Biochemist: The target is a polymerase beta nucleotidyltransferase domain-containing protein from Chloroflexota. The site is mostly helical, with small and hydrophobic side chains lying among charged ones. How does a nanobody cover the greasy surface without burying a charge that has no partner?

The target sequence is MSRRIDWQKTIPIWEGNQKIIVAWAFGSAQDGVVREGGDLDTAVFTTTPLTFNEQLTLLGKLQAALQFEDVDLVILNEANPILRFEAVSGKRLFCRDLSAMAGFVSLTAREYEDEMAQWQMALQKYH

The starting nanobody is DVQLVESGGGLVQPGGSLRLSCAASESLASIFIMAWYRQGPGEQRELVAVILKGGDADYADSVKGRFTISRDNAKNMVYLLMSNLRPEDTAVYYCNRSPDGPWGQGTQVTVSS

Here is the predicted structure of the unmutated complex.
């Protein structure tokens, strides 16, 4: 069984928190359909990293707006390049600053490419 | 490094249209994000439009509704279709995958009667 959720209900939450520059939905439910036992994956790029209490507050607002408890929130500012790239490849829900978004996404793509290239060089050493 | 060559600029009257082209030296399909920037006389370079690998596009407020960015991965081309041009759109236009450069020579767009 699958459920539908409405990502547009999150927009006032992102807009109302000035630290949030960009927000994404990613993972299997990014189109608004979540399978039984699945979760909702969200990610944000922020002006500064969110404290633990700020993250808990934001998560609670998302759960309430979406009427869904299994919501994950990733702060991309500190995430590894592979996770960052997965998130920015998802559905962009909100963007406060297009130039900051473009810079972050460009950097993320480059760091992801570098990570994949380093992994390939390590693999070549083992043949 | 991908080499990018801008073309298609010129002199156009206010209200006119122009299509800029950006030719990539490598497969565009492997490049996640492409963007157009512009720099007017005595101004800082500013973002105009972005397009992601999957076709998702977005625009600066100053050009939204008038400009359209597109990419043709098969031809290794990125385009900027500019409509309803105004004198304040006069600038050298650049395409790039990064806001940090390096920058090509760009293509001059001049909107003047």
């Amino acid at each position: 069984m699958s459920r539908r959720i409405d990502w547009q209900k999150t927009i006032p939450i992102w807009e109302g928190n000035q630290k949030i520059i960009v927000a994404w939905a990613f993972g299997s439910a990014q189109d608004g359909v979540v399978r039984e036992g699945g979760d909702l994956d969200t990610a944000v790029f922020t002006t500064t990293p969110l404290t633990f209490n700020e993250q808990l507050t934001l998560l609670g607002k998302l759960q309430a707006a979406l009427q869904f408890e299994d919501v994950d929130l990733v702060i991309l500012n500190e995430a590894n390049p592979i996770l960052r790239f997965e998130a920015v490849s998802g559905k962009r829900l909100f963007c406060r600053d297009l130039s900051a978004m473009a810079g972050f996404v460009s950097l993320t793509a480059r760091e992801y490419e570098d990570e994949m290239a380093q992994w390939q060089m390590a693999l070549q050493k083992y043949h | 490094d991908v080499q990018l060559v801008e073309s298609g600029g010129g002199l156009v009257q206010p209200g006119g249209s122009l299509r800029l082209s950006c030719a990539a030296s490598e497969s565009l399909a492997s490049i996640f994000i492409m963007a157009w920037y512009r720099q007017g006389p005595g101004e800082q370079r500013e973002l105009v439009a972005v397009i992601l690998k999957g076709g998702d596009a977005d625009y600066a407020d100053s050009v939204k509704g008038r400009f359209t960015i597109s990419r043709d991965n098969a031809k290794n081309m990125v385009y900027l279709l500019m409509s309803n041009l105004r004198p304040e759109d006069t600038a050298v236009y650049y395409c790039n995958r990064s806001p940090d450069g390096p920058w090509g020579q760009g293509t001059q767009v001049t909107v003047s009667s």

Structural biologist: The structures and binding effects here are all computed, not measured. Numbering runs sequentially along each chain, without an antibody scheme.

In CDR1, binder Phe32 lies against target Phe85, Val88, Ser89, Val105 and Ala109, and binder Ile33 against target Ala102, Val105 and Ser106. Framework Leu47 covers target Leu98 and Ala102. In CDR2, Asp56 and Asp58 both form salt bridges with target Arg92. In CDR3, Arg97 pairs with target Glu113 and makes a backbone hydrogen bond to target Ser106, binder Ser98 hydrogen-bonds to target Arg110, and binder Pro99 rests on target Gly103.

Biochemist: That design is our first incumbent, the best so far, which each round modifies and is compared with. What do Phe32→Arg, Asp58→Tyr and Ser98→Tyr do?

Structural biologist: The predicted effect is strongly negative. No reliable pose emerges, so the new contacts are unknown. Plausibly, arginine suits the largely hydrophobic patch under binder Phe32 poorly, while tyrosine at 58 cannot replace a salt bridge to target Arg92.

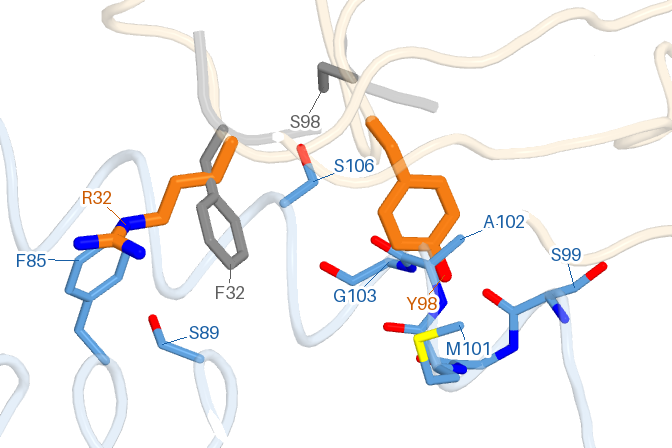
Phe32→Arg and Ser98→Tyr laid onto the earlier pose near target Phe85, Ser89, Ala102 and Ser106, with old side chains gray, new ones orange and target residues blue. In every panel, a dashed line is a polar contact in that particular model; the description keeps to bonds found in a majority of the models.

Biochemist: And Phe32→Tyr, Ile33→Thr, Leu52→Tyr and Ala57→Asp?

Structural biologist: They are predicted to impair binding greatly. Tyr32 loses target Val88 and Ser89, and the smaller, more polar Thr33 keeps only target Ser106. In CDR2, Tyr52 merely grazes the surface, Asp57 has no steady partner, and Asp56 loses its salt bridge. Both hydrophobic cover and charge pairing shrink.

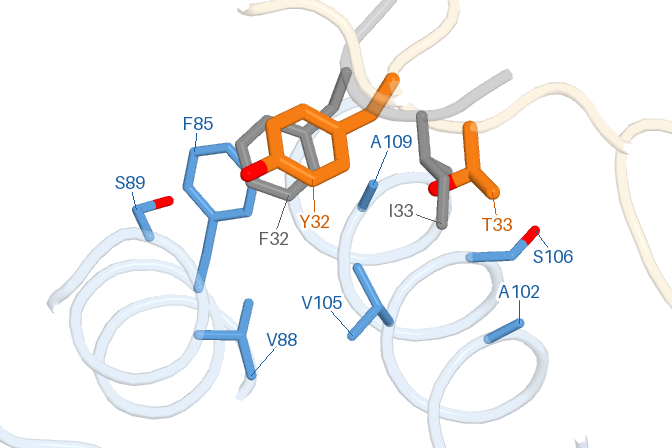
Phe32→Tyr and Ile33→Thr with target Phe85, Val88, Ala102, Val105 and Ser106.

Biochemist: What about Phe32→Tyr with Asp56→Asn and Tyr59→Val?

Structural biologist: Again the predicted effect is very negative, and the placement is uncertain. Binder Tyr59 only brushed target Leu98, so I suspect the added hydroxyl at 32 or the lost charge facing target Arg92.

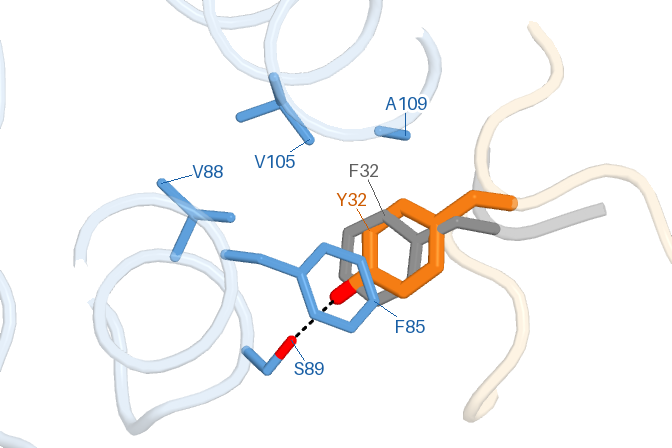
Phe32→Tyr with target Phe85, Val88, Ser89, Val105 and Ala109.

Biochemist: Suppose we take Asp56→Glu, Asp58→Tyr and Ser98→Asp.

Structural biologist: That set is predicted to impair binding severely. Glu56 keeps its charge, but Tyr58 removes one of the two carboxylates facing target Arg92. Without a credible pose, I cannot tell whether Asp98 reaches target Arg110 as the serine did.

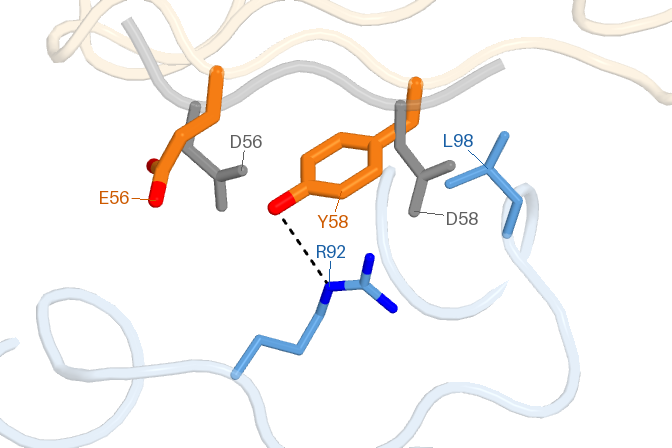
Asp58→Tyr and Asp56→Glu beside target Arg92 and Leu98.

Biochemist: How do Asp56→His, Ser98→Arg and Pro99→Ile fare?

Structural biologist: Their predicted effect is heavily negative, with no dependable structure. Histidine gives up an acidic partner for target Arg92, and binder Arg98 could be repelled by target Arg110. Isoleucine also removes proline's constraint on CDR3, with unknown consequences.

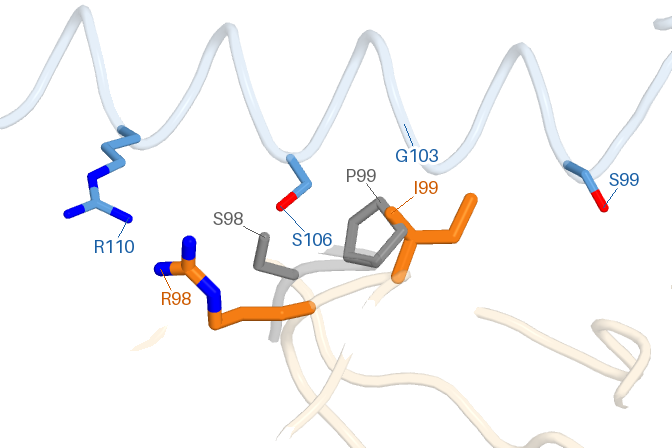
Pro99→Ile and Ser98→Arg near target Gly103, Ser106 and Arg110.

Biochemist: What happens with Ser30→Thr, Ile33→Val and Asp58→Glu?

Structural biologist: Conservative as they look, they are predicted to impair binding sharply. The complex has no well-defined arrangement, and the old contacts explain little. Valine might be too short to cover target Ala102 and Val105 as isoleucine does.

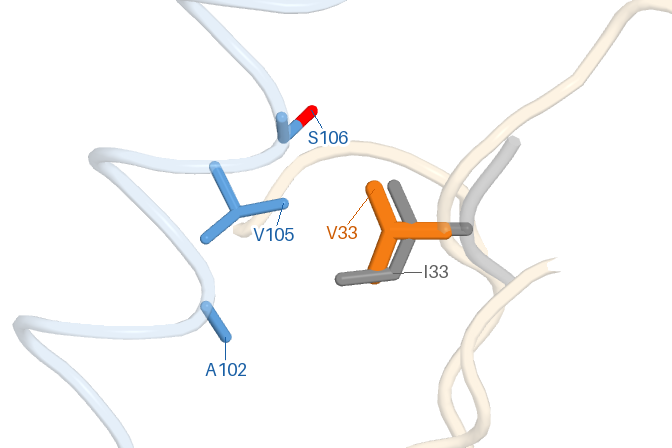
Ile33→Val against target Ala102, Val105 and Ser106.

Biochemist: Next come Asp58→Trp, Ser98→Thr and Pro99→Tyr.

Structural biologist: The predicted effect is negative and large, again without a trustworthy pose. Tryptophan cannot form a salt bridge with target Arg92, and tyrosine may be too bulky where proline met target Gly103.

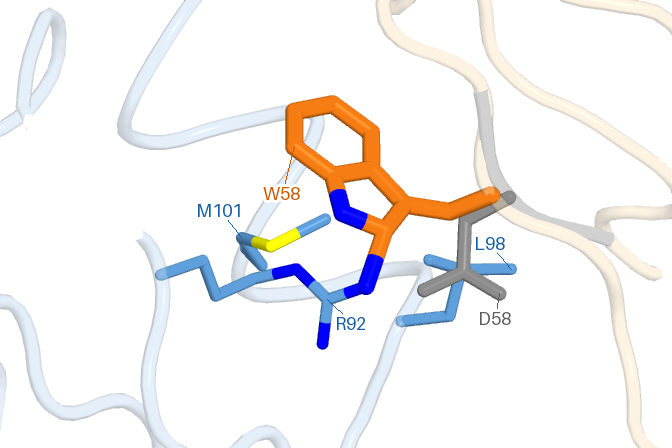
Asp58→Trp near target Arg92, Leu98 and Met101.

Biochemist: And Phe32→Leu, Asp56→Gln, Pro99→Ser and Gly101→Asp?

Structural biologist: These are predicted to impair binding, though less drastically. Leu32 loses target Val88 and Ser89. Gln56 lies along target Lys91 and Arg92 and hydrogen-bonds to the latter's backbone, but supplies no charge. Binder Ser99 makes no lasting contact, Asp101 just skims target Arg110, and binder Arg97 loses its salt bridge. Extra packing by binder Leu47 and Leu52 apparently cannot compensate.

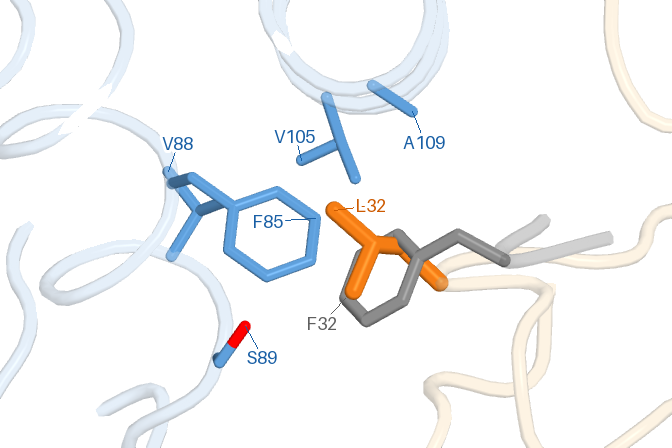
Phe32→Leu with target Phe85, Val88, Ser89, Val105 and Ala109.

Biochemist: What if Phe32→Leu and Gly101→Asp come with Asp56→Gly and Ser98→Arg?

Structural biologist: Then the predicted effect is strongly negative. Leu32 keeps most of the phenylalanine's contacts, but Gly56 abandons target Arg92, Asp101 finds no partner, and binder Pro99 leaves target Gly103. Binder Arg98 now sits close to target Arg110, so likely repulsion replaces a hydrogen bond, despite added packing elsewhere.

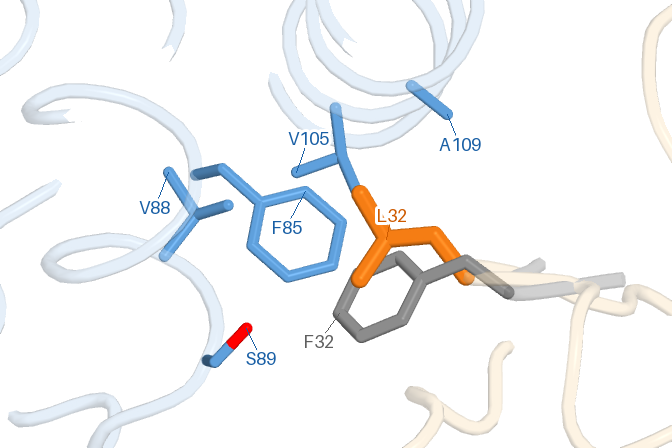
Phe32→Leu among target Phe85, Val88, Val105 and Ala109.

Biochemist: And Phe32→Leu with Asp56→Ala and Ser98→Ala?

Structural biologist: That combination is predicted to impair binding greatly. Leu32 misses target Val88, and binder Pro99 again loses its contact. Ala56 touches target Arg92 but cannot pair with its charge, while Ala98 has no hydroxyl for target Arg110. Methyl groups seem poor replacements for these polar interactions.

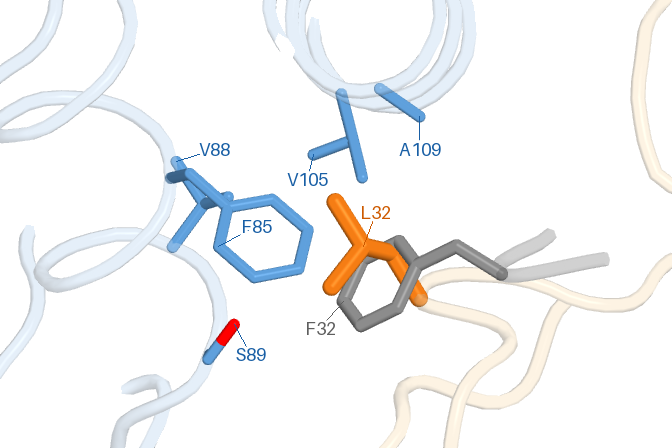
Phe32→Leu near target Phe85, Ser89, Val105 and Ala109.

Biochemist: What do you make of Phe32→Tyr, Tyr59→Ile and Arg97→Asn?

Structural biologist: The predicted effect is very negative. Asn97 keeps the backbone hydrogen bond but loses target Glu113, and Ile59 stays peripheral. As in round two, Tyr32 misses target Val88 and Ser89 while binder Asp56 loses its salt bridge. The repetition hints that the hydroxyl shifts the nanobody's seating.

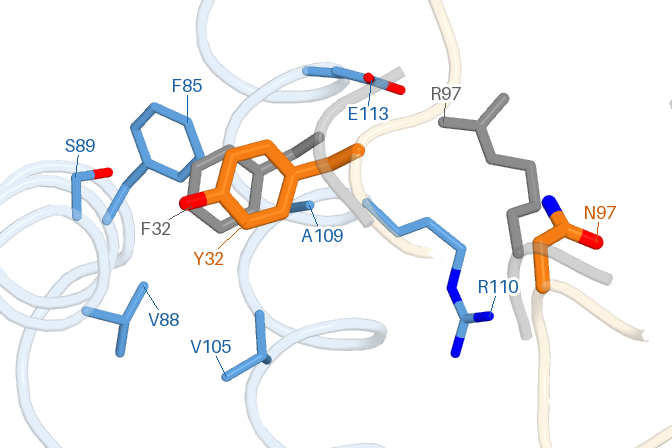
Phe32→Tyr and Arg97→Asn with target Phe85, Val105, Ala109 and Glu113.

Biochemist: What about Ile33→Leu, Tyr59→Asn, Arg97→Gly and Gly101→Ile?

Structural biologist: Together they are predicted to improve binding, and all four pass into a new incumbent. Leu33 keeps target Ala102 and Val105 but releases Ser106. Gly97 gives up the salt bridge to target Glu113 while retaining the backbone hydrogen bond, which needs no particular side chain. Asn59 and Ile101 hardly engage the target.

The gains appear elsewhere: binder Leu47 reaches target Ser99, binder Val50 meets target Leu98, and binder Pro99 moves from target Gly103 to Ser106. I infer a better overall fit, though no single substitution can claim it.

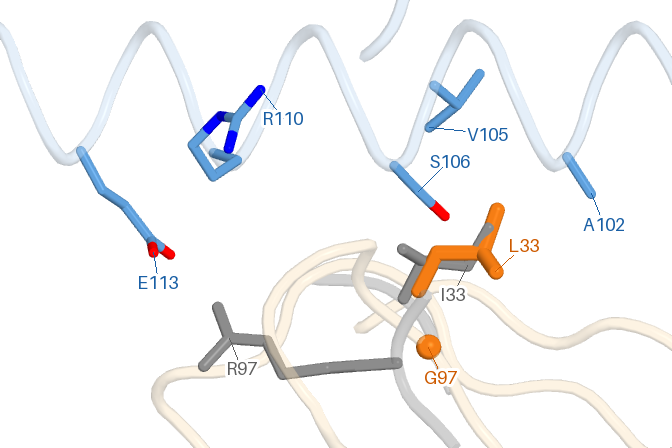
Ile33→Leu and Arg97→Gly with target Ala102, Val105, Ser106 and Glu113.

Biochemist: From that incumbent, what do Ser30→Gly, Gly97→Asn and Pro99→Leu give?

Structural biologist: The predicted effect is positive, so these three are carried forward too. Gly30 grazes target Glu113 as serine did, and Asn97 preserves the backbone hydrogen bond. Binder Leu99 extends from target Ser106 onto Leu107 and Arg110, and binder Ser98 settles against target Ala102. Binder Phe32 gives up packing on target Ser89, as does binder Asp100 on target Arg110. Leucine's wider nonpolar reach is a plausible reason for the gain, but it is not isolated.

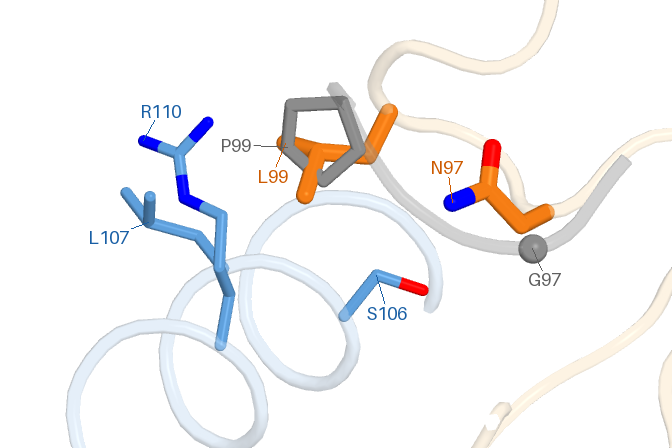
Pro99→Leu and Gly97→Asn beside target Ser106, Leu107 and Arg110.

Biochemist: Now take Leu52→Asp, Asp58→Glu and Ser98→Asn.

Structural biologist: They are predicted to impair binding severely. Glu58 retains the salt bridge and its contact with target Leu98. Asp52, however, loses leucine's light touch on target Val88, Arg92 and Val105, and Asn98 trades packing on target Ala102 for a hydrogen bond to target Ser99's backbone. A charge beside those valines may be costly.

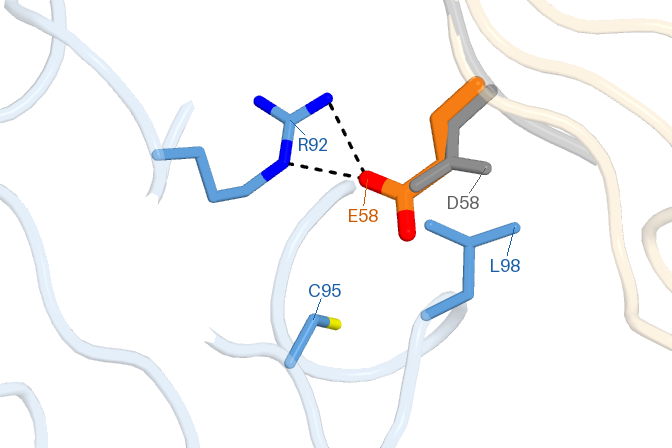
Asp58→Glu with target Arg92 and Leu98.

Biochemist: And Asp58→Glu with Gly30→Ser and Leu33→Ile?

Structural biologist: The predicted effect is about neutral, and the incumbent stays. Ser30 remains marginal, Ile33 regains target Ser106, and Glu58 preserves aspartate's contacts. Either acid seems acceptable here, which points to position 52 or 98 for the previous round's loss.

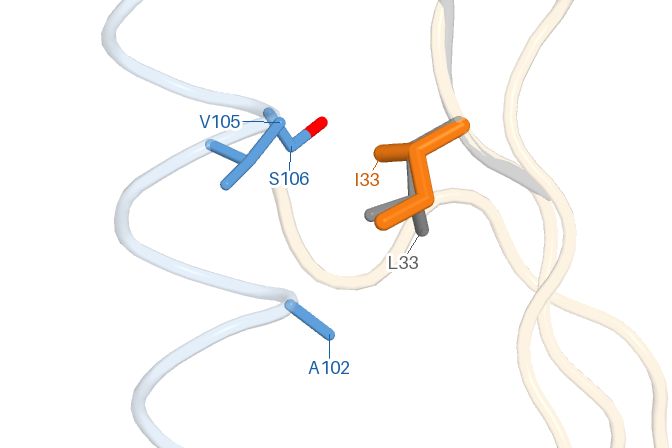
Leu33→Ile against target Ala102, Val105 and Ser106.

Biochemist: How about Leu52→Trp, Asp58→Ile, Ser98→Tyr and Leu99→Ile?

Structural biologist: Here the predicted effect is heavily negative, and no convincing complex forms. Ile58 removes a charge facing target Arg92, and two large rings may crowd the interface, particularly where binder Ser98 fitted against target Ala102.

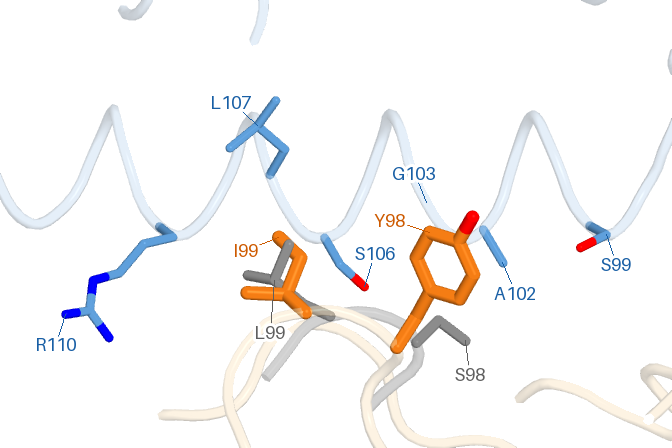
Leu99→Ile and Ser98→Tyr near target Ala102, Ser106, Leu107 and Arg110.

Biochemist: What follows from Leu52→Phe, Asp58→Ala and Ser98→Asp?

Structural biologist: The trio is predicted to impair binding greatly. Phe52 gains packing on target Met101 and Val105, but Ala58 forfeits the salt bridge, Asp98 has no stable partner, and binder Leu47 loses target Ser99. The added hydrophobic contact seems insufficient to offset those losses.

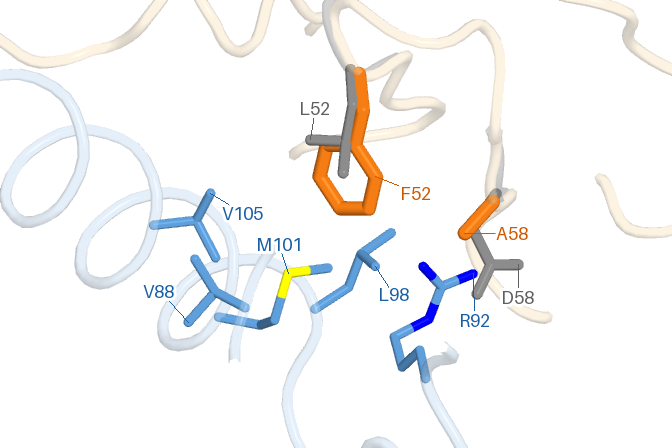
Leu52→Phe and Asp58→Ala with target Arg92, Leu98, Met101 and Val105.

Biochemist: And Gly30→Tyr, Leu33→Gly, Leu52→Ile and Asn97→Thr?

Structural biologist: The predicted effect is sharply negative, with the pose unresolved. Gly33 is my main suspect, since it removes the side chain covering target Ala102 and Val105, but the others may contribute.

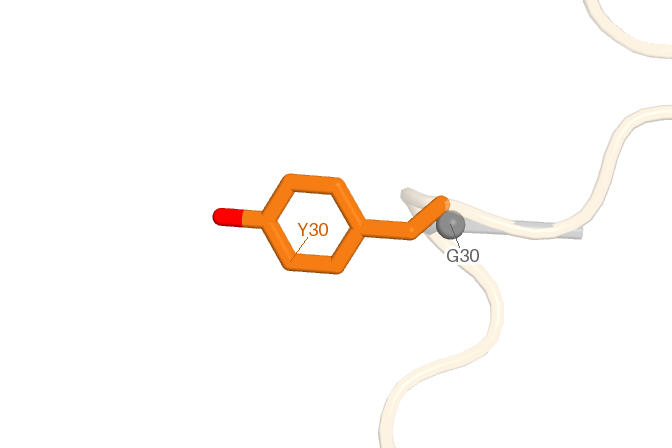
Gly30→Tyr laid onto the earlier pose, with no target residue close enough to be drawn.

Biochemist: What about Gly30→Ser, Leu33→Ile, Asn59→Tyr and Leu99→Pro?

Structural biologist: These reversions are predicted to impair binding by a wide margin. Binder Pro99 only brushes target Ser106, losing Leu107 and Arg110, and binder Ser98 leaves target Ala102. Extra contacts from Ile33 and Phe32 do not rescue it. The changes at 30 and 33 were tolerated in round fifteen and Tyr59 remains peripheral, so proline is the likeliest cause, although position 59 cannot be excluded.

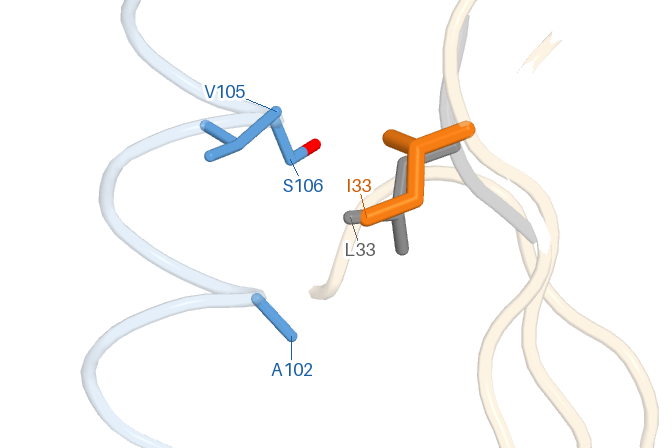
Leu33→Ile beside target Ala102, Val105 and Ser106.

Biochemist: Which design comes out best overall?

Structural biologist: The incumbent from round thirteen, carrying Ser30→Gly, Ile33→Leu, Tyr59→Asn, Arg97→Asn, Pro99→Leu and Gly101→Ile. Its interface is modelled with confidence, and it is predicted to improve binding greatly over the start.

Its sequence is DVQLVESGGGLVQPGGSLRLSCAASESLAGIFLMAWYRQGPGEQRELVAVILKGGDADNADSVKGRFTISRDNAKNMVYLLMSNLRPEDTAVYYCNNSLDIPWGQGTQVTVSS

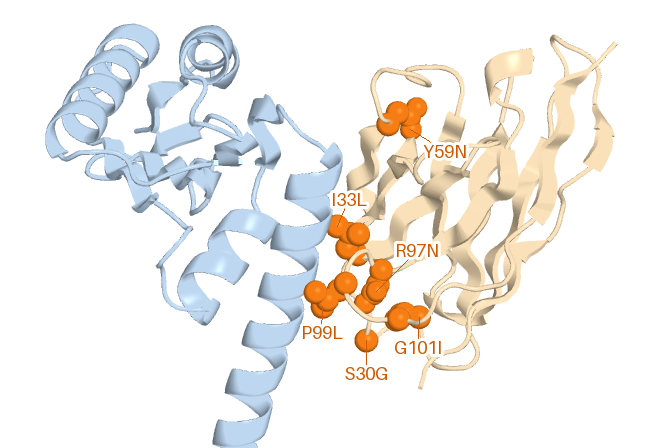
The whole final complex, with the target pale blue, the binder pale orange and side chains that differ from the start as orange spheres.

Biochemist: So what does this target want from a binder?

Structural biologist: The predictions favor hydrophobic cover flanked by acids. That means Phe32 against target Phe85, Val105 and Ala109, leucine or isoleucine at 33 over target Ala102 and Val105, and framework Leu47 and Val50 on target Leu98. For target Arg92, they favor Asp56 and an acid at 58.

In CDR3, they favor a small serine at 98 and a leucine at 99 reaching target Leu107, with binder Asp100 forming a salt bridge to target Arg110 in the final model. Position 97 contributes through its backbone, and its salt bridge to target Glu113 appears dispensable.

They argue against polar groups at 32, shrinking 33, neutralizing 56 or 58, replacing Leu52, and putting bulk or charge at 98. Since substitutions always come in groups, each of these preferences remains an inference.